Student: How does an antibody grip a site made largely of loops, where charged side chains, exposed backbone and a few greasy residues sit side by side? The target is Transmembrane protein 254 from Ostreidae, possibly just one domain of it.

Target: MADANYFRFVNVGWAILISTGLAVLAWSYHDPEGIPWIFGPLGQLGTFLGKTYPKVIKNIYYGTIVIHVLEALYSIKVCSDKGLSSSATGKWFLQTFVFGFASFLQLNKAKKVKLT

Starting antibody Fv: VH: QVQLLESGGKLVKPGGSLRLSCAASGFTISEYHMIWIRQAPGKGLEWISYISANGKIKIYADSLMGRFTISRDNAKNSLYLQMNSLRTEDTAVYYCAREGYNEYDEYGGAAVYTHWGQGTLVTVSS VL: DIVMTQSPLSLPVTPGEPASISCRSSQSLVDDDGDTYLEWYLQKPGQSPQLLIYLASKRASGVPDRFSGSGSGTDFTLKISRVEAEDAGVYYCMQSYDDPLTFGGGTKVEIK

Tutor: Polar groups that give up water need new partners, and nonpolar ones need a close fit. Every structure and outcome here is a computational estimate, with nothing measured. Numbering is sequential along each chain.

The heavy-chain loops meet the target's N-terminal stretch, M1 to R8, the region from S80 to S86, and V113. The light-chain loops reach M1, R8, K111 and K114. This design is our initial reference, which a mutant replaces only by ranking better.

Student: What happens with heavy-chain G108->N/A111->W, in CDR-H3?

Tutor: The ranking holds level. G108 grazes target D3 and R8, asparagine only D3. Tryptophan packs against target M1 but gives up alanine's backbone hydrogen bond to it and its contact with D3. Heavy-chain N102 also lets go of D3, and D105 loses its salt bridge to R8. The new packing may offset those losses.

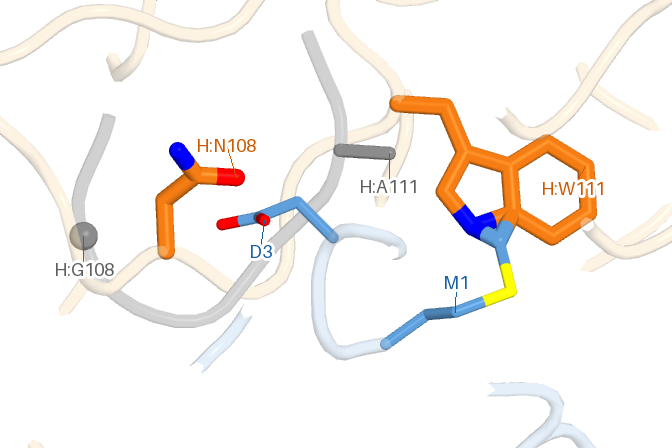
Heavy-chain G108->N/A111->W near target M1 and D3, with old side chains gray, new ones orange and target residues blue. In every panel, a dashed line is a polar contact in that particular model; the discussion ignores those that don't recur across predictions.

Student: And heavy-chain A111->Q alone?

Tutor: Predicted affinity is essentially unchanged. Glutamine makes the same trade as tryptophan, resting against target M1 without the backbone bond or the D3 contact. There seems to be room for a larger side chain, but no reward.

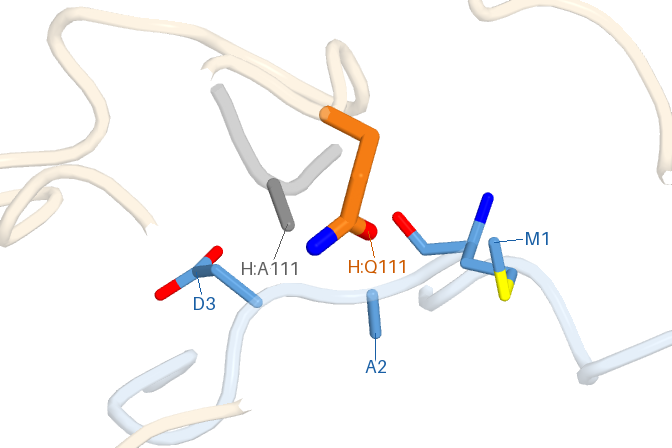
Heavy-chain A111->Q beside target M1, A2 and D3.

Student: What about heavy-chain S30->F, in CDR-H1?

Tutor: It makes no real difference in silico. Serine only brushes target S85, and phenylalanine finds no lasting partner. A hydrophobic ring has little to offer without a surface to cover.

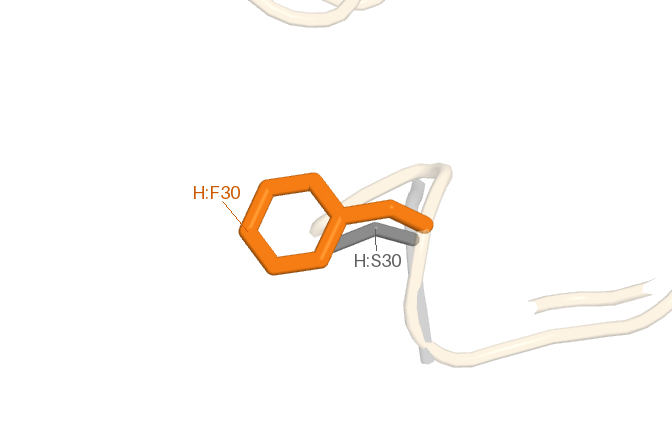
Heavy-chain S30->F, with no target residue near enough to draw.

Student: How does heavy-chain I57->M fare?

Tutor: It ranks worse. Isoleucine in CDR-H2 lies against target V113, whereas the methionine mutant cannot be placed reliably. A stiff, branched side chain may suit that valine better than a flexible one, though the uncertain pose leaves this a guess.

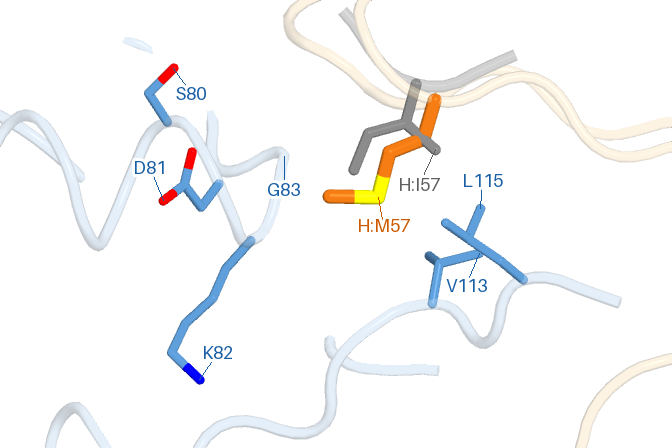
Heavy-chain I57->M with target S80 to G83, V113 and L115.

Student: Suppose we make heavy-chain H33->W, in CDR-H1.

Tutor: That is predicted to destabilize the complex. Histidine hydrogen-bonds to the backbone of target A2 and A4 and packs against D3 and A4. Tryptophan touches A2, A4 and V113 and bonds to the G83 backbone, but drops histidine's hydrogen bonds. Heavy-chain A53 and A111 also lose their backbone bonds to target G83 and M1. I infer that the larger ring upsets a close polar fit.

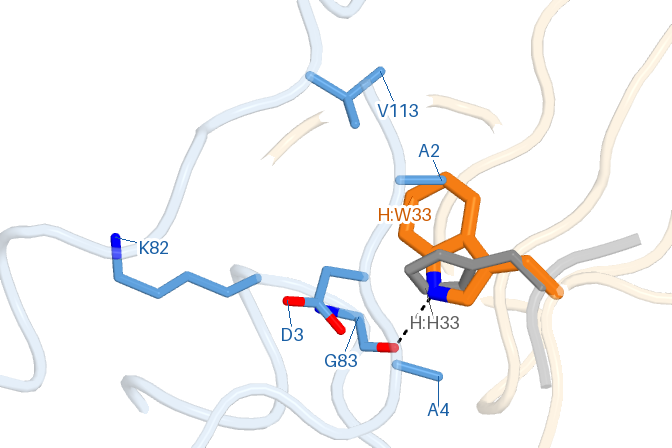
Heavy-chain H33->W among target A2, D3, A4, K82, G83 and V113.

Student: What does light-chain P100->R do, in CDR-L3?

Tutor: It outperforms the reference in silico and takes its place. Proline has no persistent target contact, and arginine merely skims T116. Next door, light-chain D99 gains packing against target V113, while heavy-chain E31 loses its packing against S85. Removing proline's backbone constraint may help the loop settle, but these small changes don't establish the cause.

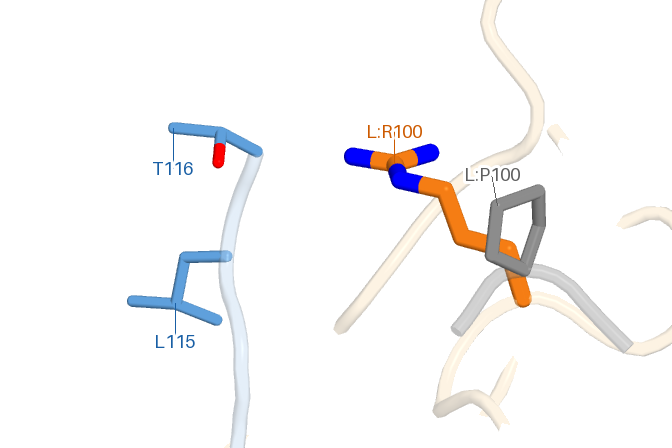
Light-chain P100->R near target L115 and T116.

Student: With R100 in place, how about light-chain D98->L?

Tutor: Predicted affinity is higher, so this swap joins the reference. Aspartate hardly reaches target K114, while leucine packs against K114, L115 and T116. Light-chain Y97 also gains a hydrogen bond to K114, although heavy-chain G109 loses its backbone bond to target D3. An acid might seem the natural partner for lysine, but lysine has a long hydrocarbon stem, and a nonpolar neighbour plausibly fits this stretch better.

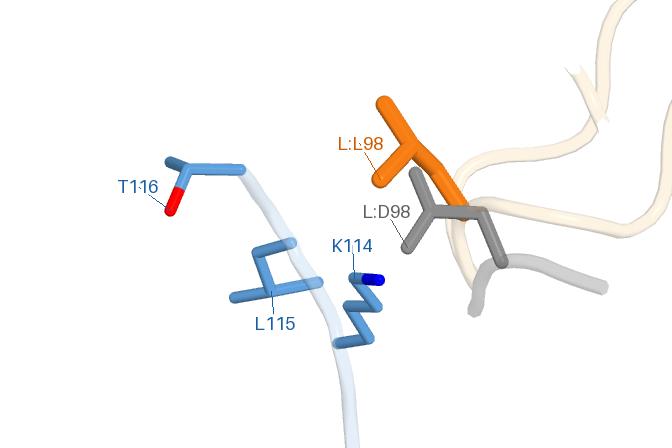
Light-chain D98->L alongside target K114, L115 and T116.

Student: And heavy-chain A110->V/V112->I, in CDR-H3?

Tutor: This mutant ranks better and becomes the reference. Neither original residue holds a steady target contact. Valine now lightly touches target M1, A2 and D3, while isoleucine stays out of contact. Nearby, heavy-chain G109 recovers its backbone bond to D3 and A111 packs against M1, though light-chain L98 slips off target L115. The added bulk may brace the loop, but neither swap can be credited separately.

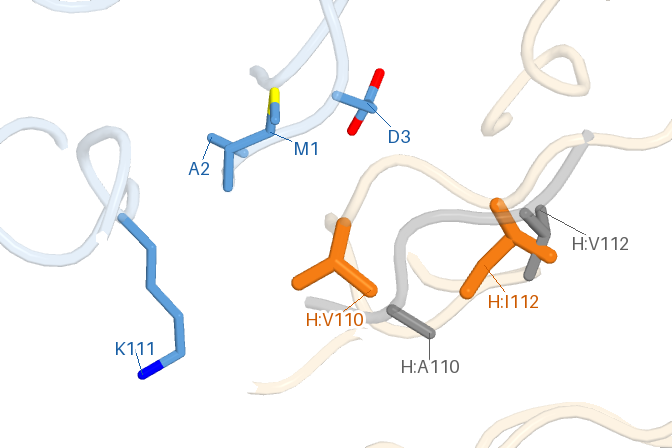
Heavy-chain A110->V/V112->I with target M1, A2, D3 and K111, the old binder overlaid on the new pose.

Student: Heavy-chain E99 sits near target D3, acid beside acid. What comes of E99->P?

Tutor: It underperforms in silico. Despite the like charges, glutamate packs against target D3 and A4 and hydrogen-bonds to the A4 backbone. Proline keeps only a faint touch on D3, and heavy-chain H33 and A111 lose contacts with target M1. Those losses, perhaps with a distorted CDR-H3, apparently outweigh any relief from repulsion.

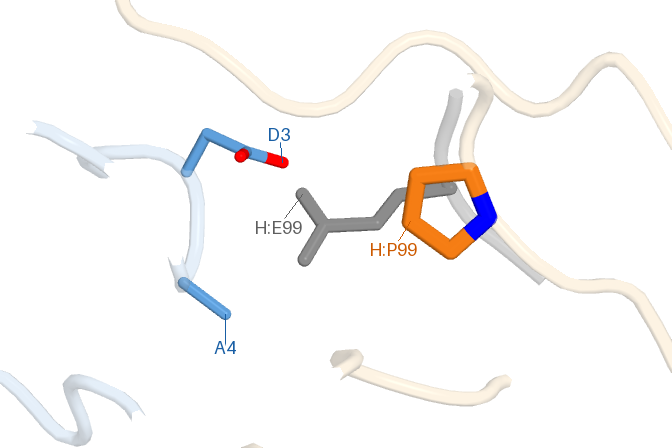
Heavy-chain E99->P next to target D3 and A4.

Student: How does heavy-chain D105->E/T114->S compare?

Tutor: It ranks about the same. Aspartate forms a salt bridge with target R8 that the longer glutamate fails to keep, and neither threonine nor serine engages the target. That bridge seems to contribute little, perhaps because water competes for both charges.

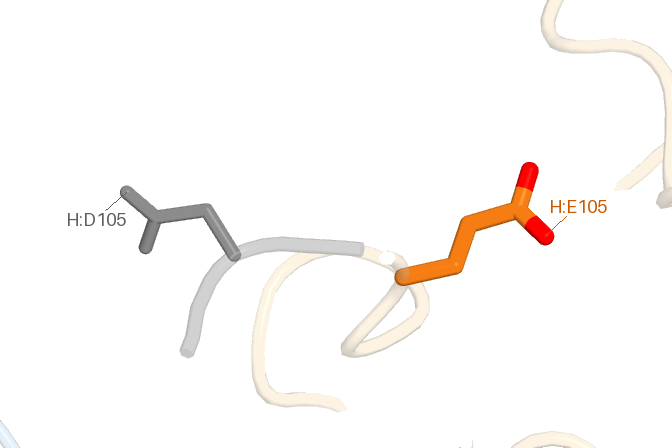
Heavy-chain D105->E, with the old binder overlaid on the new pose and no target residue close enough to show.

Student: What about heavy-chain K56->R/light-chain D99->E?

Tutor: Predicted affinity is lower. Arginine keeps lysine's hydrogen bond to target S80 and adds a salt bridge to D81. Glutamate preserves most of aspartate's contacts with target M1, V113 and K114, but loses the side-chain hydrogen bond to the K114 backbone. Heavy-chain I57 and I59 both come away from V113, and A111 stops packing against M1. The new charge pairing seems not to repay the looser fit, though either swap could be responsible.

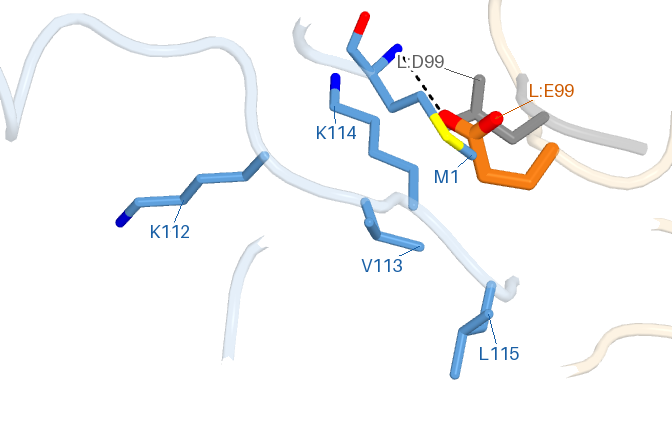
Light-chain D99->E with target M1 and K112 to L115.

Student: And heavy-chain S52->A/K58->I, in CDR-H2?

Tutor: The predicted stability hardly moves. Alanine sits against target G83 as serine does, and neither lysine nor isoleucine has a steady target partner. Heavy-chain A53 loses its backbone bond to G83, while H33 gains packing there.

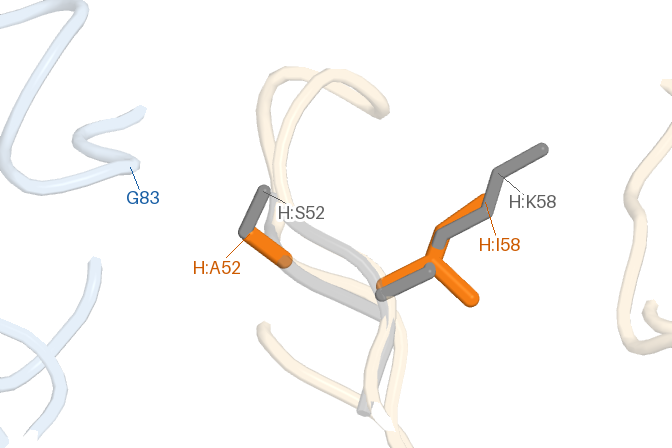
Heavy-chain S52->A/K58->I near target G83.

Student: What is the effect of heavy-chain N102->G?

Tutor: The mutant ties with the reference in silico. Asparagine in CDR-H3 packs against target D3 and hydrogen-bonds to it, and glycine does neither. Heavy-chain N54 picks up a backbone bond to target G83, so either that compensates or asparagine's contribution is small.

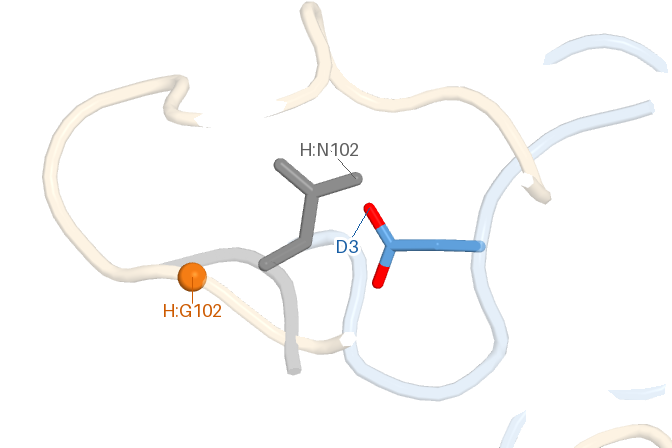
Heavy-chain N102->G near target D3.

Student: How about heavy-chain Y50->F/S52->A?

Tutor: Predicted affinity stays comparable. Phenylalanine covers target M1 as tyrosine does, which suggests the hydroxyl is dispensable. Alanine still meets target G83, and heavy-chain A53 again loses its backbone bond there.

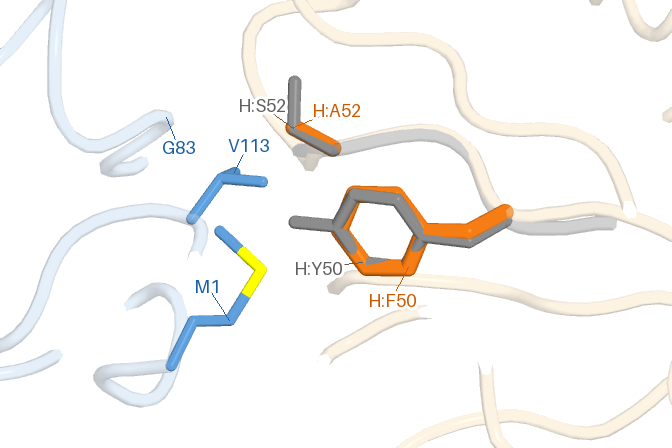
Heavy-chain Y50->F/S52->A with target M1, G83 and V113.

Student: And heavy-chain S52->A by itself?

Tutor: It ranks neither better nor worse. Packing against target G83 persists, and the heavy-chain A53 backbone bond disappears, as in both double mutants. Serine therefore seems to support that bond, but its loss carries no evident cost.

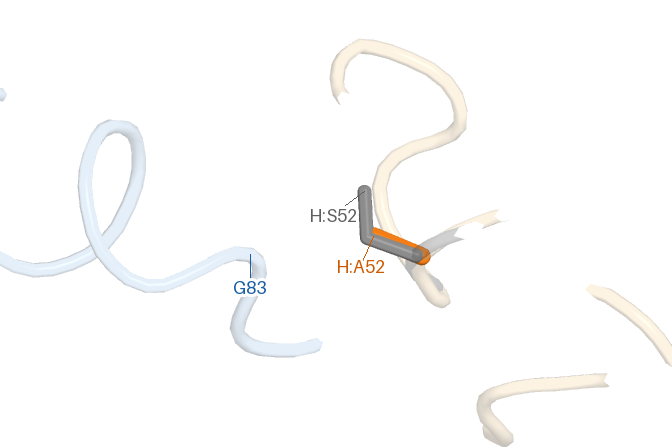
Heavy-chain S52->A beside target G83.

Student: Which design comes out best overall?

Tutor: The one carrying light-chain D98->L/P100->R and heavy-chain A110->V/V112->I. It ranks far better than the start, with a confidently predicted interface.

Final design: VH: QVQLLESGGKLVKPGGSLRLSCAASGFTISEYHMIWIRQAPGKGLEWISYISANGKIKIYADSLMGRFTISRDNAKNSLYLQMNSLRTEDTAVYYCAREGYNEYDEYGGVAIYTHWGQGTLVTVSS VL: DIVMTQSPLSLPVTPGEPASISCRSSQSLVDDDGDTYLEWYLQKPGQSPQLLIYLASKRASGVPDRFSGSGSGTDFTLKISRVEAEDAGVYYCMQSYLDRLTFGGGTKVEIK

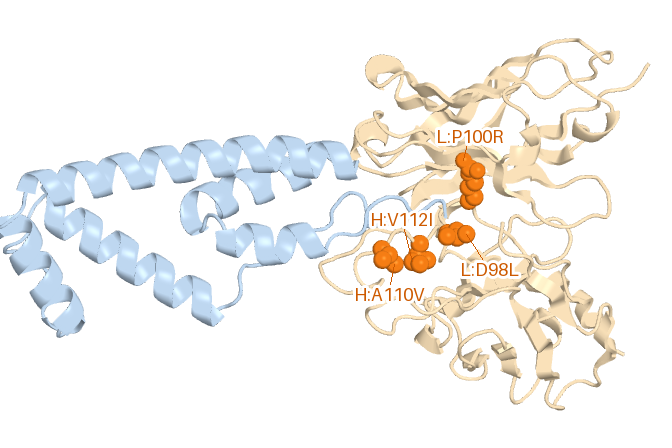
The whole final complex, target pale blue and binder pale orange, with side chains that differ from the start as orange spheres.

Student: So what does this target want from a binder?

Tutor: The predictions favor a close grip on both ends of its chain. At the N-terminal end, keep a compact polar ring at heavy-chain 33 and glutamate at 99 to hydrogen-bond with the backbone, plus an aromatic ring at 50 against target M1. Slightly larger branched residues at heavy-chain 110 and 112 are favored as a pair.

At the C-terminal end, they favor branched hydrophobic residues at heavy-chain 57 and 59 against target V113, and leucine at light-chain 98 along K114 and T116. Light-chain 100 does better with arginine than proline, and the short aspartate at 99, bridging target M1 and K114, is the safer choice. Heavy-chain E31 and CDR-H2 hold the region from S80 to S87, and light-chain D31 and D33 pair with K111, though how much these contacts matter is largely untested.

Avoid tryptophan at heavy-chain 33, methionine at 57 and proline at 99, and don't trade packing around target V113 for an extra salt bridge. Expect little from adding bulk where it meets no target surface.